Q: How can a nanobody grip a surface where greasy side chains sit among both acidic and basic ones? The target is a NifB/NifX family molybdenum-iron cluster-binding protein from Cetobacterium sp.

Target: MKSLRIACPTNDGIILDSQFYGCKNFKVFVVENNKLVDTYLLTPPVYEHGKMPEFLVAEKINIVISGPIGEATLNFLKQHKVELFYGLEGVMVDLIRLYLIHDLKSIGEPYNHKNYKEYIK

Starting nanobody: EVQLVESGGGVVQPGGSLRLSCAASGFIDDLDYLYWYRQAAGIERELIASIILGDITEYVDSVKGRFTISRDNSENTMYLQMNSLRAEDTGLYYCAKRPPSLSPRVPREDAKFYWGQGTLVTVSS

Predicted structure:
Amino acid sequence: MKSLRIACPTNDGIILDSQFYGCKNFKVFVVENNKLVDTYLLTPPVYEHGKMPEFLVAEKINIVISGPIGEATLNFLKQHKVELFYGLEGVMVDLIRLYLIHDLKSIGEPYNHKNYKEYIK
Amino acid sequence: EVQLVESGGGVVQPGGSLRLSCAASGFIDDLDYLYWYRQAAGIERELIASIILGDITEYVDSVKGRFTISRDNSENTMYLQMNSLRAEDTGLYYCAKRPPSLSPRVPREDAKFYWGQGTLVTVSS
């Protein structure tokens, strides 16, 4: 039985940040046997745009819960077998609870190079 | 409407202990998210401890190993045990709670917390 690591972008440790690439930290929820057993924070490296998905893969993250997300990020995470739930917002623990009862679903569509300004600063 | 009232603050020497209580006027549900925050003068309110998803406790690094959050649902009360107190622990301490939401999307402005009024902790020689 393996631990599953679910990463959520956040600035305050409570609320899901809408900015996947601009977030201060990722809060990681460790799930074993469909129960939350631990949490910890990850601080992503401060450098150029495009390194956040690689960072999460290197940290052995299995699942990402996020707000708006780009098609390229979705595709990269899929290629590395990281499941992604996107278009979400609110208190991270509520989203984790929905995941644990198998009710968490992505909302909306990934953005692309044509419409990304509607979703990111 | 739920009201939270903190008590147990006071003046204590470095290395000392205090136990804060937070009494709710209504029920503390087993599923409620429970929090302690503190605020030093001129600084933003800081989350320092939480109980989530029934019994998972979390602490900010500066208090880990020294502070313990707990609850007694039969008394509708949560607690913060503070040991090995330091001068930098001085501030107003607030309890907060939030009932869980089963909605998959709650806008940030609608994520409502119930707050106490604060109790002052002063750590001084």

A: It has to cover nonpolar patches without stranding charges away from water. The structures and binding effects here are all computed estimates, not measurements. Numbering runs sequentially along each chain, not by an antibody scheme.

Q: The binder's Y33, in CDR1, lies against target V91, V93 and D94, hydrogen bonding to D94. Does Y33D send predicted binding up, down or flat?

A: Up, by a lot. D33 forms a salt bridge with target R97, and the binder's L31 backbone also bonds to that arginine. This probably outweighs the lost ring and the repulsion from target D94. The variant becomes the current lead.

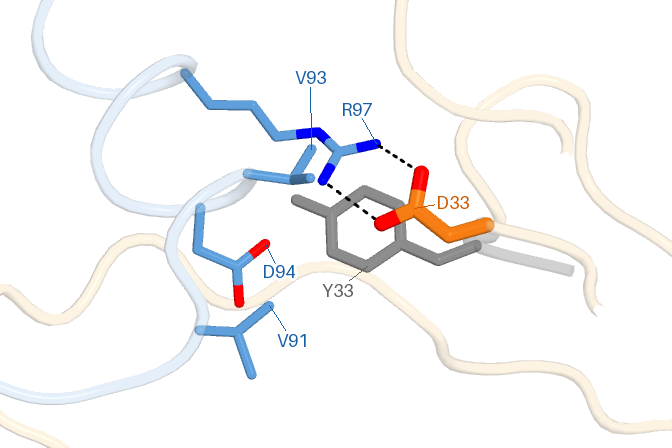
Y33D beside target V91, V93, D94 and R97, with the old side chain gray, the new one orange and target residues blue. Here and below, any dashes link polar atoms that lie close in one sampled model; the description keeps to bonds found in a majority of the models.

Q: L53, in CDR2, touches target L36, V93, I96, R97 and L100, while P107, in CDR3, grazes target E89. Should I expect L53Y/P107R to boost binding?

A: Yes, a boost is predicted, and both edits carry forward. Y53 keeps target L36, R97 and L100, while R107 pairs with target E89. That salt bridge may explain the gain, but neither edit is isolated.

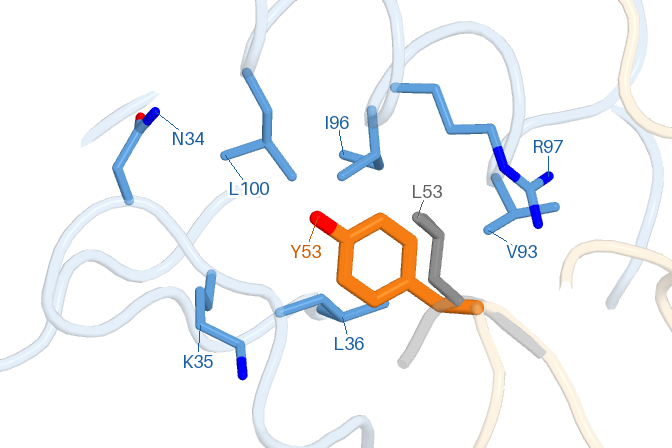
L53Y near target L36, V93, I96, R97 and L100.

Q: Y53R/R98Y replaces that tyrosine and the binder's R98, which touches target V91 and pairs with D94. Is it modelled to bind less or more avidly than the current lead?

A: Far less avidly. No reliable bound arrangement emerges, so contacts cannot explain the drop or apportion blame.

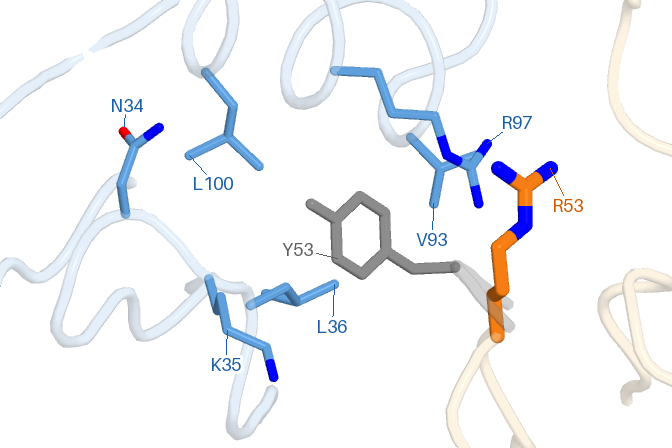
Y53R near target L36, V93, R97 and L100.

Q: D33E/Y53T alters the acid paired with target R97 and the ring against target L36, R97 and L100. Up, down or flat?

A: Down, in the prediction. E33 touches target V93 but loses the salt bridge, T53 hardly reaches the target, and binder R107 stops pairing with target E89. Either edit could be responsible.

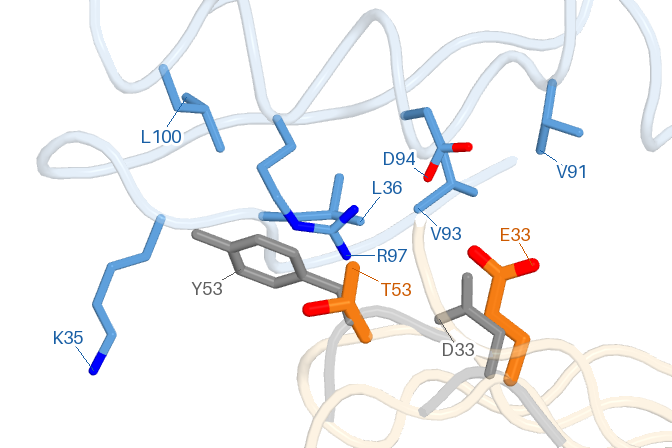
D33E and Y53T near target L36, V93, D94 and R97.

Q: Y53L/S101N/A111I restores the leucine and alters CDR3, where the S101 backbone bonds to target D94 and A111 just brushes target V91. Should I expect a boost?

A: Yes, the prediction improves, making this the current lead. I111 nestles against target I15, G90 and V91, L53 covers target L36, V93 and R97, and N101 keeps the backbone bond. Target E89 gains a backbone bond to binder V106 but loses its salt bridge to R107. Better filling at 111 plausibly helps, though the edits share the credit.

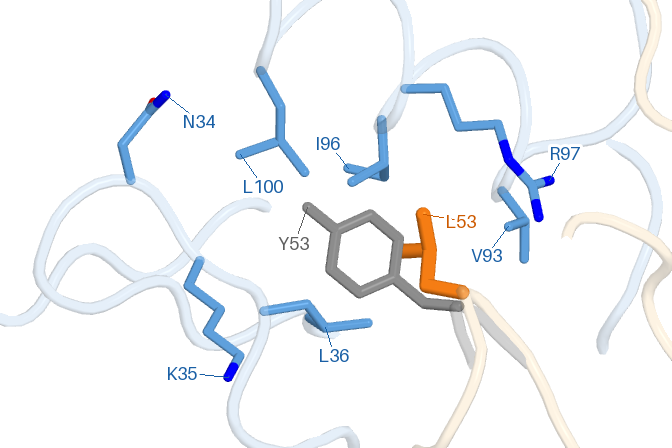
Y53L near target L36, V93, R97 and L100.

Q: I111F puts a ring where isoleucine meets target I15, G90 and V91. Is the expected binding less or more avid?

A: Much less avid. F111 keeps target I15 and V91 but loses G90, and binder P104 loses its backbone bond to target E89. The bulkier ring probably unseats the neighboring stretch of CDR3.

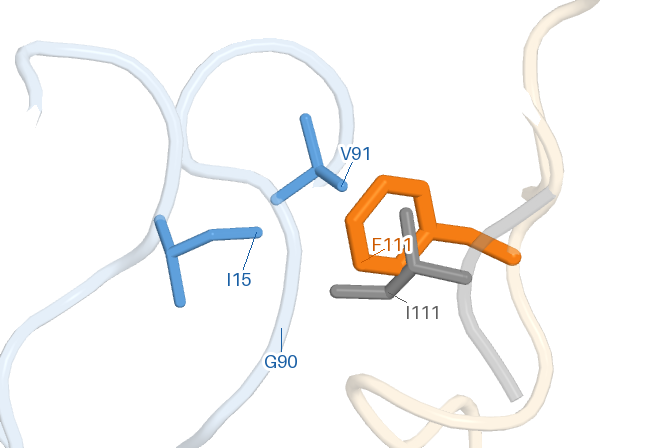
I111F beside target I15, G90 and V91.

Q: The binder's S103 only skims target L98. Is S103D up, down or flat?

A: Flat, as computed, so it is not kept. D103 makes only glancing contact with target E89 and L98, presumably too little for its charge to matter.

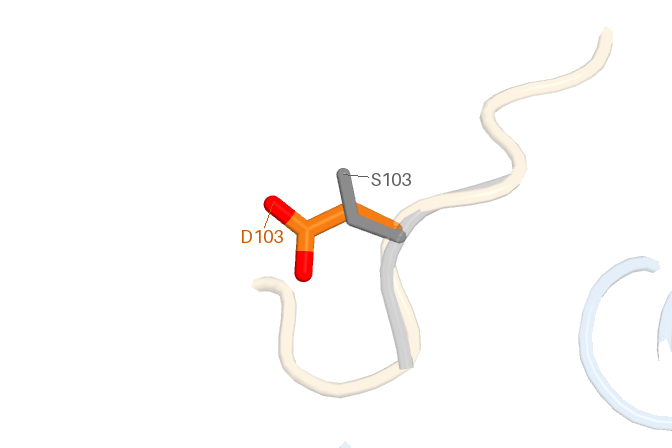
S103D, with no target residue close enough to be drawn.

Q: The binder's R98 touches target V91 and pairs with D94, but sits near the target's positive R97. Should R98H boost binding?

A: No, expect essentially no change. H98 still touches target V91 and hydrogen bonds to D94. Reduced repulsion may offset the lost salt bridge.

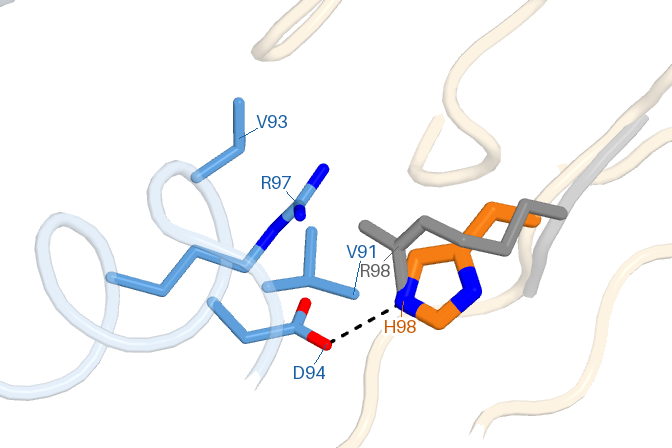
R98H near target V91, V93, D94 and R97.

Q: L53S/N101G trims the leucine on target L36, V93 and R97, and the asparagine whose backbone bonds to target D94. Less or more avid?

A: Less avid, by prediction. G101 keeps the bond, but S53 makes scant contact, binder I52 leaves target L36, and binder L31 and L102 let go of target R97. Lost packing or a floppier CDR3 could be the cause.

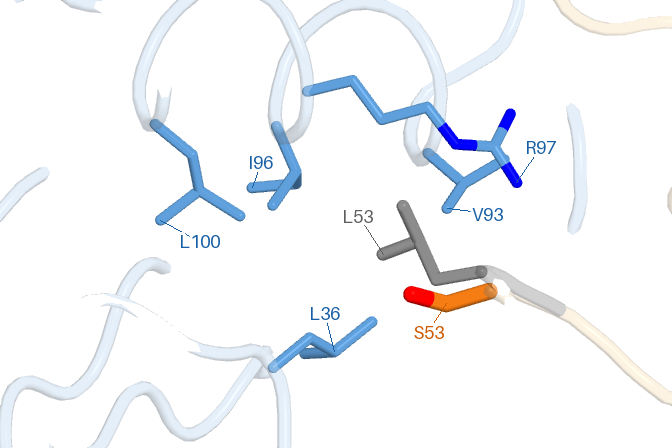
L53S near target L36, V93 and R97.

Q: R98L removes the binder charge that pairs with target D94. Up, down or flat?

A: Predicted binding is flat, and arginine stays. The leucine still rests on target V91. Since histidine also serves, the salt bridge seems to bring little net benefit.

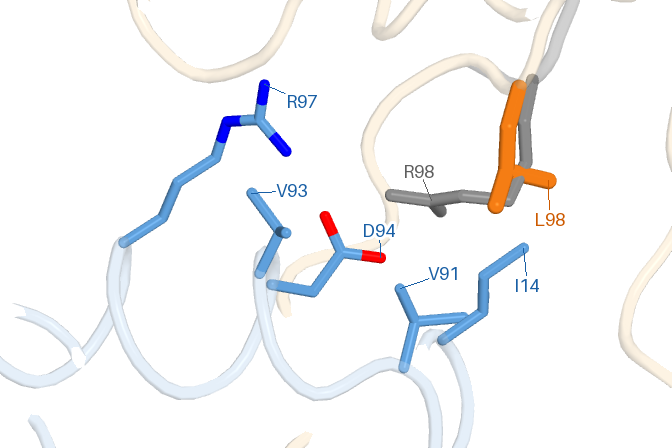
R98L near target I14, V91, D94 and R97.

Q: In the binder, P100 leans on target R97, the N101 backbone bonds to target D94, and R107 now just grazes target E89. Should I expect a boost from P100S/N101S/R107N?

A: No, expect a steep decline. The new residues keep those contacts, yet binder P104 and V106 lose their backbone bonds to target E89. Proline may have held the loop in shape, but its role is not isolated.

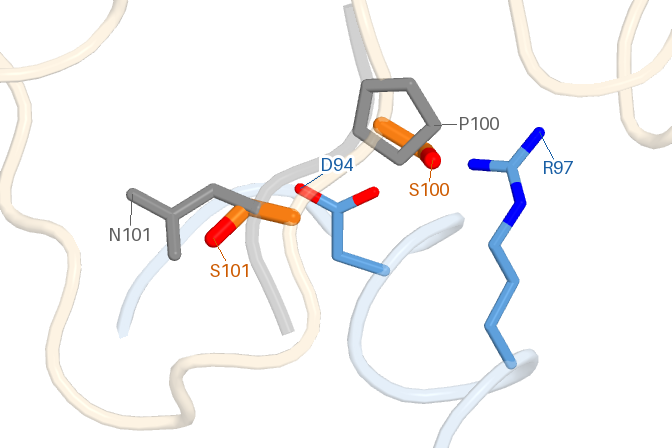
P100S and N101S beside target D94 and R97.

Q: The binder's R105 bonds to the target G87 backbone and lies along L88, E89 and I107. N101M/R105M/I111F changes it along with the residues at target D94 and G90. Less or more avid?

A: Far less avid, as modelled. M101 keeps its backbone bond, M105 retains only target I107, and F111 again misses target G90. The backbone pairing with target E89 disappears. I111F is very costly alone, so the methionines' effects are unclear.

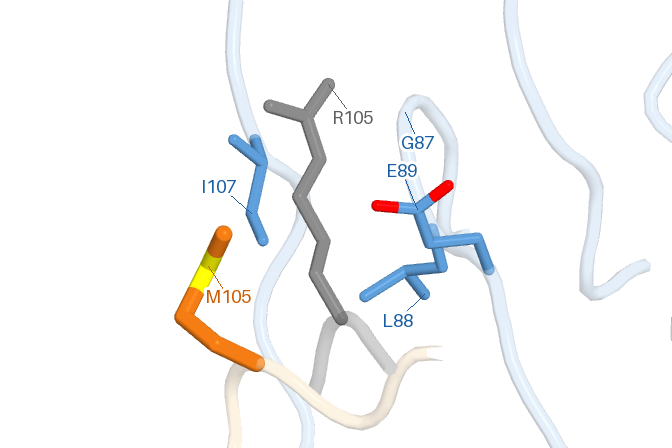
R105M beside target G87, L88, E89 and I107.

Q: L53T/N101L/R107S edits the leucine on target L36, V93 and R97, the asparagine at target D94 and the arginine near target E89. Up, down or flat?

A: About flat in the prediction, so the current lead stands. T53 holds target L36, L101 keeps the backbone bond, and S107 remains peripheral. These positions appear fairly tolerant, although opposing effects could cancel.

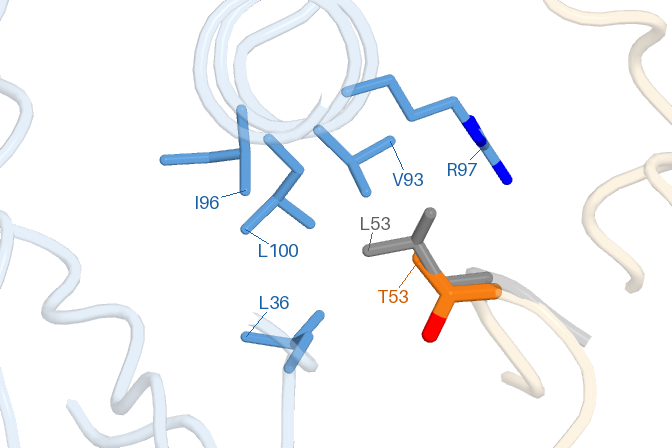
L53T near target L36, V93 and R97.

Q: Should I expect a boost from I111M, which swaps the branched side chain on target I15, G90 and V91 for a flexible one?

A: No, expect a large decline. Like phenylalanine, methionine keeps target I15 and V91 but loses G90, and binder P104 loses its bond to target E89. Shape seems to matter here beyond greasiness.

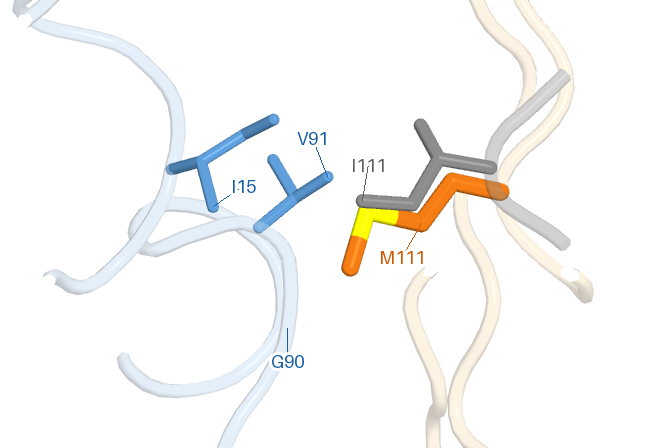
I111M beside target I15, G90 and V91.

Q: The binder's V106 pairs backbone to backbone with target E89, and its F113 rests on target I14. Would V106Y/F113M bind less or more avidly?

A: Much less avidly, the prediction says. Y106 lies on target G90 and V91, the backbone bonds to target E89 vanish, and M113 finds no lasting contact. The tyrosine may displace the loop, though losing the phenylalanine could also hurt.

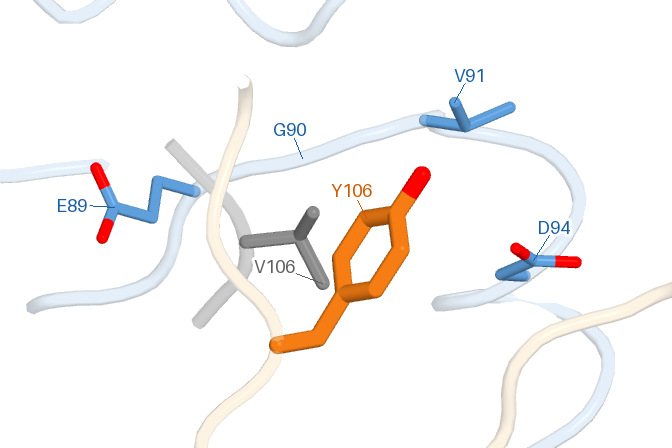
V106Y near target E89, G90, V91 and D94.

Q: The binder's L31 backbone bonds to target R97, while its E58 forms a salt bridge with target K27 and a hydrogen bond with T39. Is L31N/E58Q up, down or flat?

A: Computed binding stays flat. N31 keeps the backbone bond, and Q58 hydrogen bonds to target K27 and T39, so a neutral polar group apparently suffices.

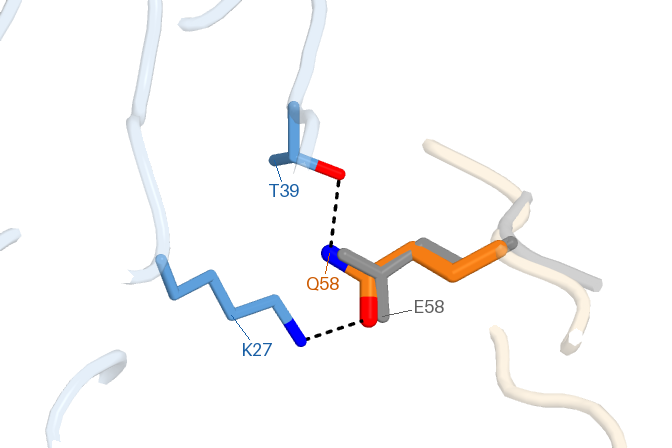
E58Q beside target K27 and T39.

Q: Which design comes out best overall?

A: The one carrying Y33D/S101N/P107R/A111I. It is predicted to bind far better than the start, with a confidently modelled interface.

Its sequence: EVQLVESGGGVVQPGGSLRLSCAASGFIDDLDDLYWYRQAAGIERELIASIILGDITEYVDSVKGRFTISRDNSENTMYLQMNSLRAEDTGLYYCAKRPPNLSPRVRREDIKFYWGQGTLVTVSS

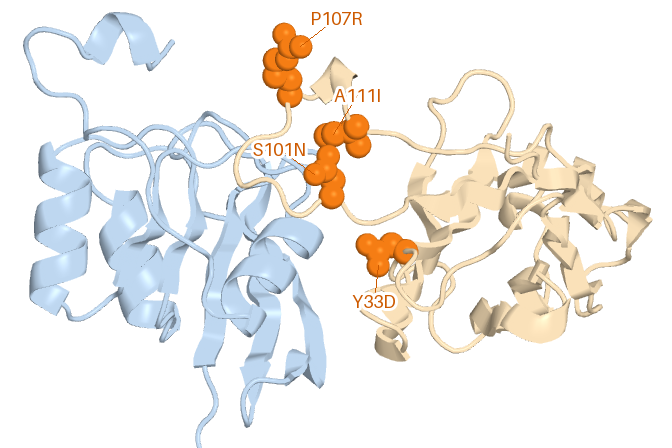
The whole final complex, with the target pale blue, the binder pale orange and side chains that differ from the start as orange spheres.

Q: What does this target want from a binder?

A: The predictions favor aspartate at binder position 33, facing target R97, and isoleucine at 111, fitted against target I15, G90 and V91. They also favor a CDR3 whose P104 and V106 pair with the target E89 backbone, a pairing that frays in most of the steep declines. Nonpolar binder residues complete the interface: Y35, L47 and F113 around target I14, and I52, L53 and I56 around target L36.

Binder positions 31, 58, 98 and 103 appear to tolerate the replacements tried, and 53, 101 and 107 allow some latitude. The predictions argue against phenylalanine or methionine at 111 and, less certainly because those edits come in combinations, against disturbing P100, R105, V106 or F113.